The target is glycine cleavage system H protein from Dinoroseobacter shibae: MPTTYYTDDHEWIEVEDDTATIGITKHAAEQLGEVVFIELQPEGETFVKGDEIGVVESVKAASDIFAPVTGEILEANAALVETPAELNEDPEGNSWLYKIKLSDPGELSELLDAEGYAALIG

The starting design is an 87-residue minibinder: MTERERAEKVARRLRFFENILEIAKEKARVLGVELLKVILERFRRTRNYLLPMEYAAAPPHLKARVERGIAEYDAFIADLERKIAAN

Folding the sequences together gives this model.
């Protein structure tokens, strides 16, 4: 059964075994407004928890995407990059940003569960 | 943070900025003026605030790479400014 965690920076990460899917929360997508440009790193890039790994730009603002955990990019969502407004429609489902391989599963204990994230955004 | 960890962080951030630049160059070829303005603001922020911080933090062996990154950002920003002004 996959498990979902959240960050203070409004990313979600859904973990299954040694892989995970990363995206931004519905809250983040709503705060951004209409998304016009998404910049993602290519497959094979490695990163450390807290690194910048992407940018989402809207008509109102740009937001950095930070790595929830240390890992390696297995796949970037090319369909989403081609049609960025899809991020506003289904950010926690079809509009995921990355699929990754986890390098340090212990880092998950530092993240929020759903109740912790709900409390954060109040 | 150790000197090694600091150098590794600078190197990772430089690679991120380099990748973002390459992506932006390709997309800018087909974007309209309003989207070019959005990109320009982000690139100005990176050039004026983030890259100088990386230069200051960079160990000697990475200084030249940061300088090249800054020069590439300056060139791209100038190109964006010209494209926007032409409209």
């Amino acid at each position: 059964m996959p498990t979902t965690y959240y960050t203070d920076d409004h990313e979600w990460i859904e973990v299954e075994d040694d892989t995970a899917t990363i995206g931004i929360t519905k809250h983040a997508a709503e705060q951004l407004g209409e998304v016009v440009f998404i910049e993602l790193q290519p497959e094979g890039e490695t990163f450390v928890k807290g690194d910048e790994i992407g940018v989402v730009e809207s008509v109102k603002a740009a937001s950095d995407i930070f790595a929830p955990v240390t890992g390696e990019i297995l796949e970037a969502n090319a369909a989403l990059v081609e049609t960025p407004a899809e991020l506003n429609e289904d950010p926690e489902g079809n509009s995921w940003l990355y699929k990754i391989k986890l390098s340090d599963p212990g880092e998950l204990s530092e993240l929020l569960d759903a109740e912790g994230y709900a409390a954060l955004i109040g | 943070m150790t000197e090694r960890e600091r150098a590794e962080k600078v190197a990772r951030r430089l690679r991120f900025f380099e990748n973002i630049l390459e992506i932006a160059k390709e997309k800018a070829r087909v974007l309209g003026v309003e989207l070019l303005k959005v990109i320009l603001e982000r690139f100005r922020r990176t050039r004026n605030y983030l890259l100088p911080m990386e230069y200051a933090a960079a160990p000697p062996h990475l200084k030249a790479r940061v300088e090249r990154g800054i020069a590439e950002y300056d060139a791209f920003i100038a190109d964006l400014e010209r494209k926007i002004a032409a409209n």

The site lies mostly on the target's strands, where the acidic E39, E45, D51, E52 and E57 mix with the hydrophobic F37, V48 and V55. Two binder helices lie across it. All structures and outcomes here are computed rather than measured, with each effect coming from a comparison of predicted interfaces. Swaps are always in the binder, and each variant is compared with the reference, the best design so far.

Problem: What does R12N+N19T do on helix 1?

Solution: It is predicted to weaken binding greatly. In the reference, R12 packs against target V48 and forms a salt bridge with D51, while binder N19 hydrogen-bonds to target Q41 and E45. The variant has no reliable placement. Lost charge and reach could explain this, but the two effects cannot be separated.

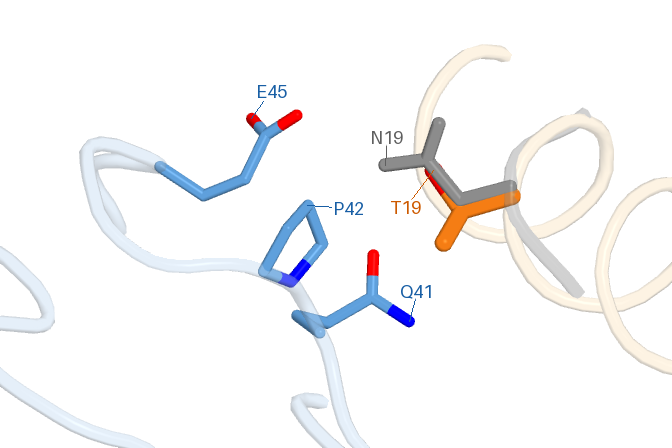
N19T overlaid on the reference pose, with the old side chain gray, the new one orange and target Q41, P42 and E45 blue. Here and below, any dashes link polar atoms that lie close in one sampled model; the text follows the consensus of the predictions, so the two can differ.

Problem: How does K9R+I20S fare on the same helix?

Solution: Predicted affinity increases, and this becomes the reference. I20 rested a hydrocarbon side chain against target E39, whereas serine gives that carboxylate a hydrogen bond. Binder I23 now touches E39 too. Neither residue at position 9 makes a steady contact, so serine is the likelier contributor, though it is not tested alone.

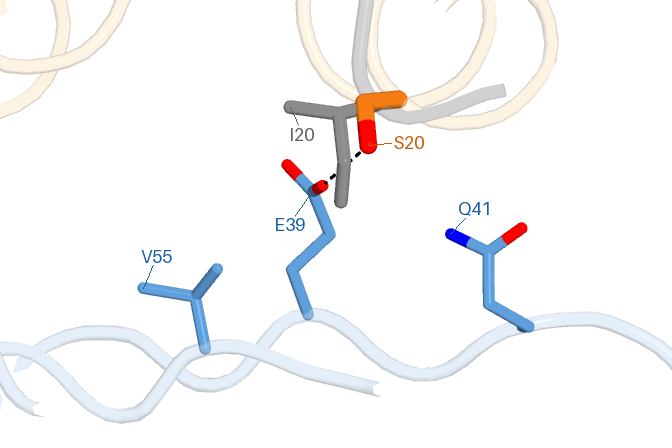
I20S beside target E39, Q41 and V55.

Problem: What follows from R15L+S20R?

Solution: The pair is computed to be highly unfavorable, with no dependable bound arrangement. Leucine cannot keep R15's salt bridge to target E45, and arginine may be too bulky where serine bonded to target E39. Either swap could be responsible.

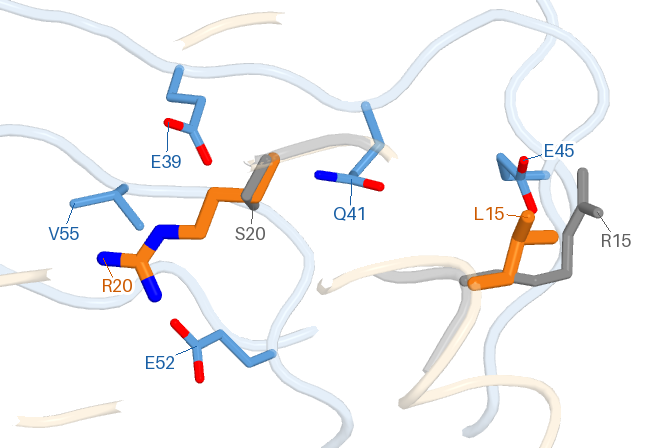
S20R and R15L overlaid on the reference pose, near target E39, Q41 and E45.

Problem: Farther along helix 1, what does K27R do?

Solution: It is predicted to strengthen binding and is carried forward. Arginine lies against target F37, as lysine did, and adds a salt bridge to E57, probably because its broad charged tip reaches farther. Elsewhere, binder R9 takes over target V48 and D51 from R12, which turns to the backbone of target T46. Binder N19 loses its bond to target Q41.

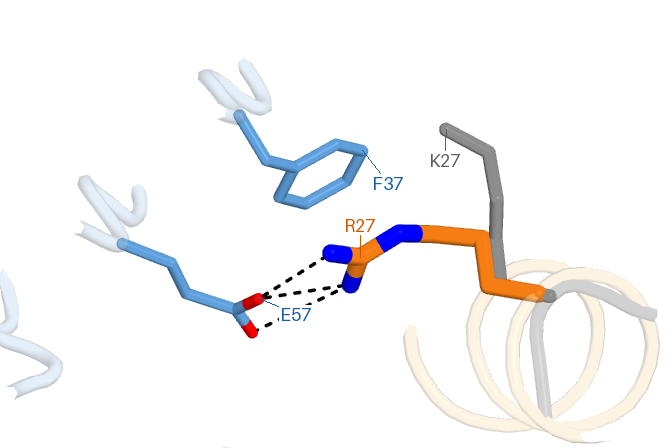
K27R with target F37 and E57, the old binder overlaid on the new pose.

Problem: What about F16D, in the middle of helix 1?

Solution: Predicted affinity drops sharply. The phenylalanine ring covers target Q41, I53 and G54, and the variant cannot be placed with confidence. Aspartate probably gives up that packing while bringing negative charge to an acidic surface.

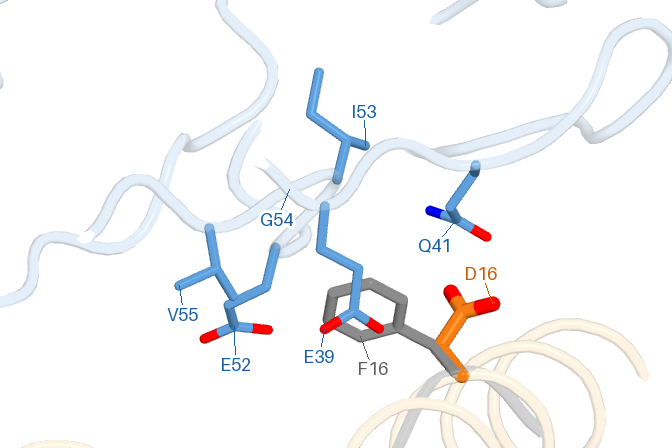
F16D overlaid on the reference pose, facing target Q41, I53 and G54.

Problem: How does R13N+I23Y compare?

Solution: Binding is predicted to be far weaker, and no clear pose emerges. R13 had salt bridges to target D51 and E52, while I23 nestled against target F37 and E39. Asparagine removes a charge and tyrosine may crowd its neighbors, but the share of each is unknown.

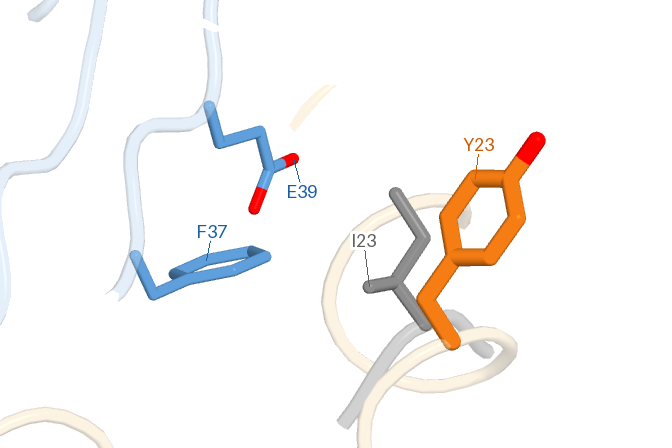
I23Y overlaid on the reference pose, beside target F37 and E39.

Problem: What is the effect of R27E?

Solution: The swap is computed to be strongly unfavorable, leaving the binder's position uncertain. Arginine lay on target F37 and paired with E57. Glutamate likely turns that attraction into repulsion.

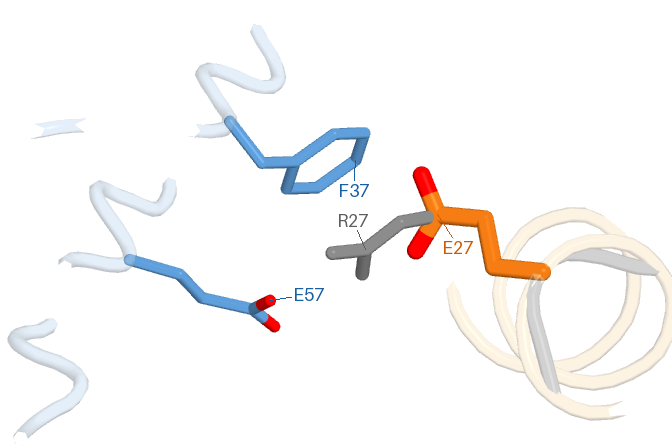
R27E overlaid on the reference pose, near target F37 and E57.

Problem: What happens with R27L+R42M, one swap on each helix?

Solution: Predicted affinity decreases steeply, with no trustworthy model of the complex. Both arginines paired with target E57, and R42 also bridged to target E39 and touched V55 and A62. Hydrophobic replacements might pack here, but they cannot form salt bridges.

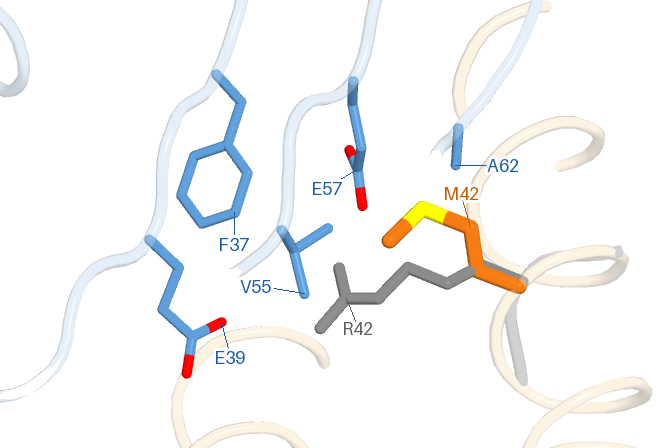
R42M overlaid on the reference pose, among target E39, V55, E57 and A62.

Problem: And R27M by itself?

Solution: It is predicted to weaken binding substantially. Methionine still touches target F37, but the E57 salt bridge disappears. The binder also shifts, with its R12 replacing R9 at target V48 and D51. Since the F37 contact survives, positive charge appears to matter at position 27.

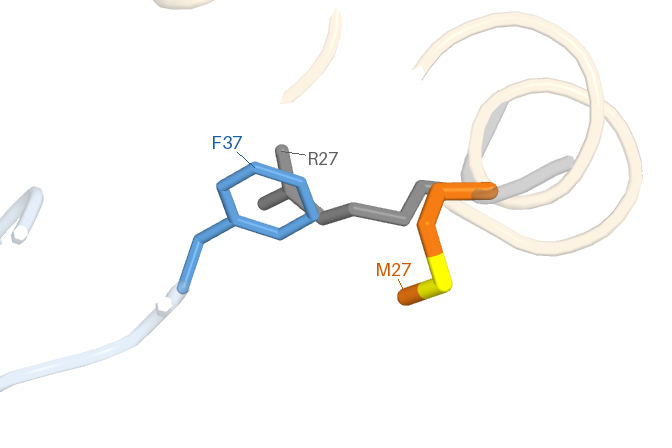
R27M beside target F37, the old binder overlaid on the new pose.

Problem: One helical turn away, what does I23H do?

Solution: Predicted affinity falls a long way. Histidine gains a hydrogen bond to target E39 but loses isoleucine's contact with F37. Binder R42 also loses its bridge to target E39 and its packing against E57. The new bond seems a poor trade for the hydrophobic fit.

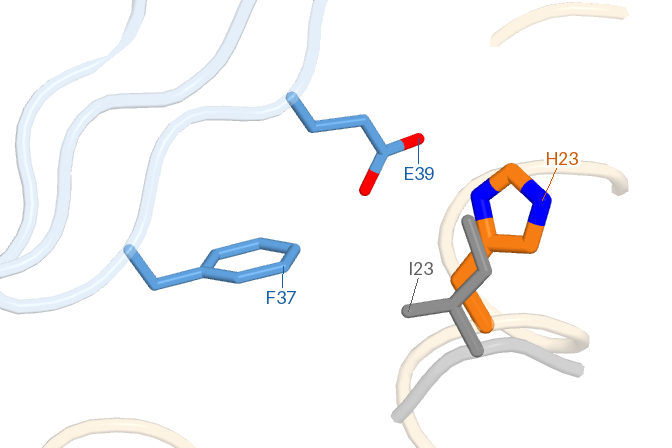
I23H with target F37 and E39.

Problem: How does S20N+R45H turn out?

Solution: The combination is computed to be very unfavorable. Asparagine keeps the hydrogen bond to target E39, while histidine on helix 2 loses only R45's glancing contact with target D64. Binder R42 again loses its E39 bridge and E57 packing. These modest changes do not clearly explain so large an effect.

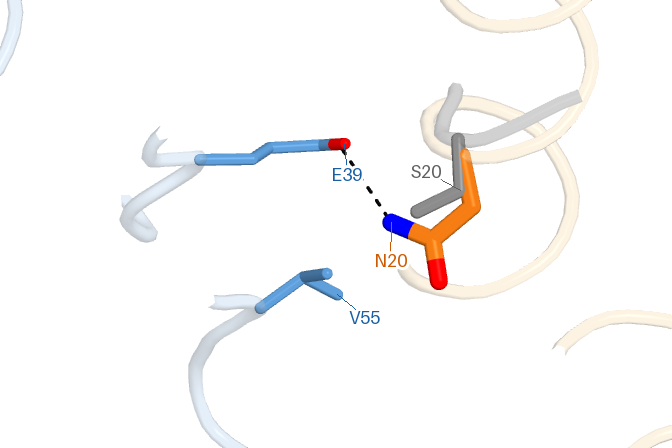
S20N near target E39 and V55.

Problem: What comes of R27E+R42Q?

Solution: Much weaker binding is predicted, without a settled pose. Both salt bridges to target E57 are removed, as is R42's bridge to target E39. R27E was already very damaging alone, so glutamine's own effect is unclear.

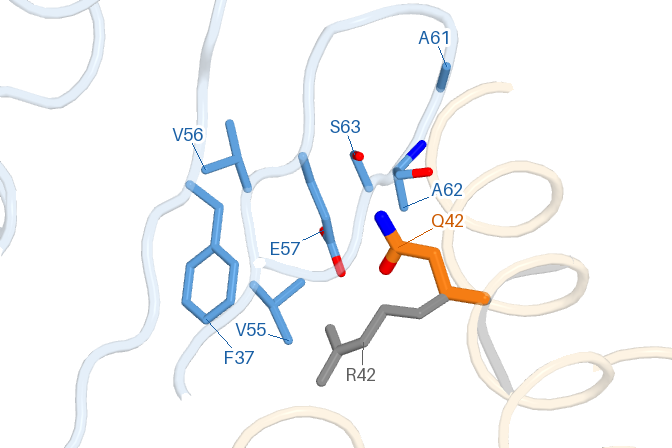
R42Q overlaid on the reference pose, near target V55, E57 and A62.

Problem: On helix 2, what does I39Y do?

Solution: Predicted affinity decreases greatly. Isoleucine only grazed target E57, whereas tyrosine packs against it and donates a hydrogen bond. Meanwhile, binder R9 loses target V48 and D51, R12 moves from target T46 to D51, and N19 regains target Q41. This mix of gains and losses offers no clear explanation.

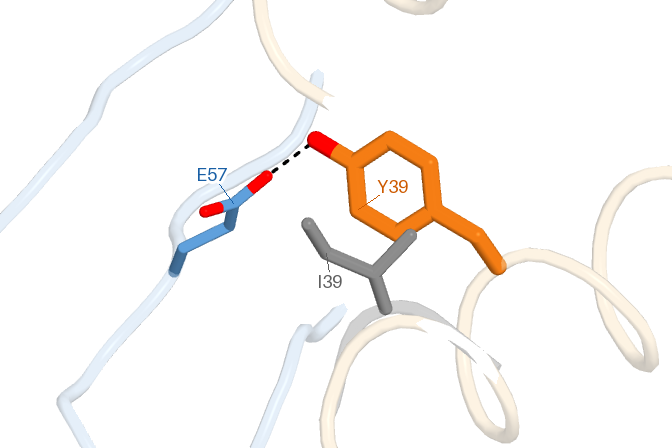
I39Y beside target E57.

Problem: Back on helix 1, what about R13Q+F17Y?

Solution: The pair is computed to be favorable and joins the reference. Glutamine gives up salt bridges to target D51 and E52, but stays against D51 and hydrogen-bonds to the E52 backbone. Tyrosine also bonds to E52, which F17 only brushed. Binder F16 gains contacts with target E39 and V55, while R42 loses its E39 bridge and L50 its E52 contact. The new bonds and packing plausibly outweigh the losses, though neither swap is tested separately.

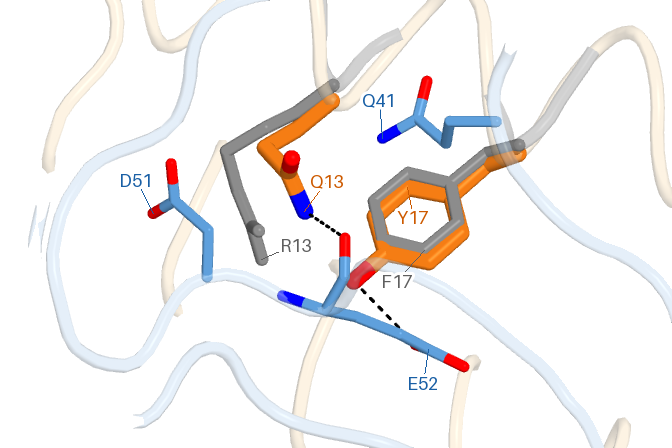
R13Q and F17Y with target Q41, D51 and E52.

Problem: How does V38W fare on helix 2?

Solution: It is predicted to weaken binding severely. Valine sits against target E57, K60, A61 and A62. The variant finds no convincing placement, probably because tryptophan is too large for that space.

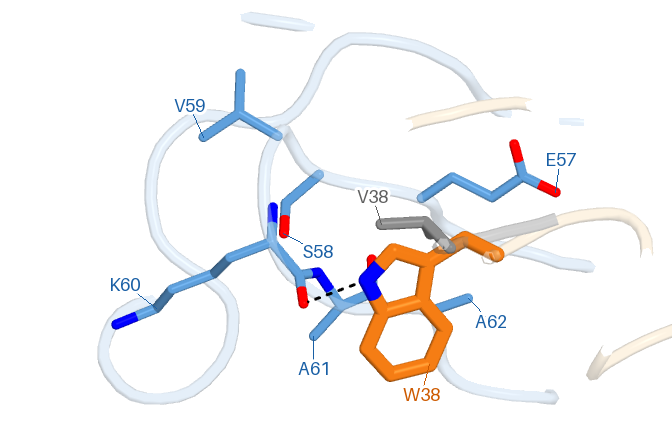
V38W overlaid on the reference pose, against target E57, K60, A61 and A62.

Problem: What does F16Y change?

Solution: Predicted affinity stays about level, so the reference keeps F16. Tyrosine retains packing with target Q41, E52 and G54 and adds a hydrogen bond to E52, but loses E39 and V55. Binder R42 regains its bridge to target E39 while losing packing against E57. These trades appear to cancel.

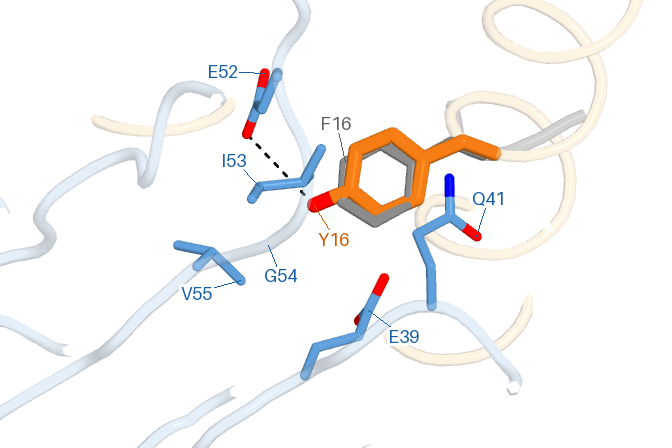
F16Y among target E39, Q41, E52, G54 and V55.

The best design carries K9R+R13Q+F17Y+I20S+K27R. It has a confidently modelled interface and is predicted to bind far more strongly than the start: MTERERAERVARQLRFYENSLEIAKERARVLGVELLKVILERFRRTRNYLLPMEYAAAPPHLKARVERGIAEYDAFIADLERKIAAN

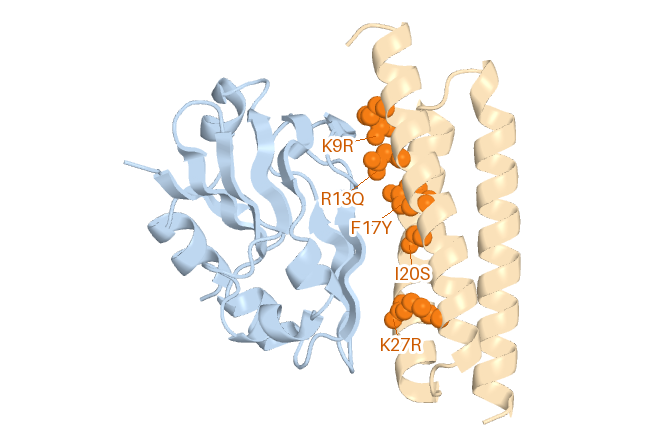
The final complex, with the target pale blue, the binder pale orange and side chains that differ from the start as orange spheres.

Against this target, the predictions favor a closely packed center flanked by arginines. The clearest case is binder R27, which both lies on target F37 and pairs with E57. Binder R42 shares E57, while R9, R15 and R45 meet target D51, E45 and D64, respectively, and R12 holds target T46. Those five positions were changed only in pairs, so their individual value is less certain.

In the center, the predictions favor phenylalanine or tyrosine at binder position 16, hydrophobic isoleucine at 23 and compact valine at 38. Paired swaps also support neutral hydrogen-bond donors: a small serine at 20 for target E39, and glutamine at 13 with tyrosine at 17 for target E52.

They disfavor acidic residues at 16 or 27, loss of charge at 27, and bulky rings at 38 or 39. An extra hydrogen bond is not enough on its own: I23H and I39Y each gain one, yet both sharply lower predicted affinity.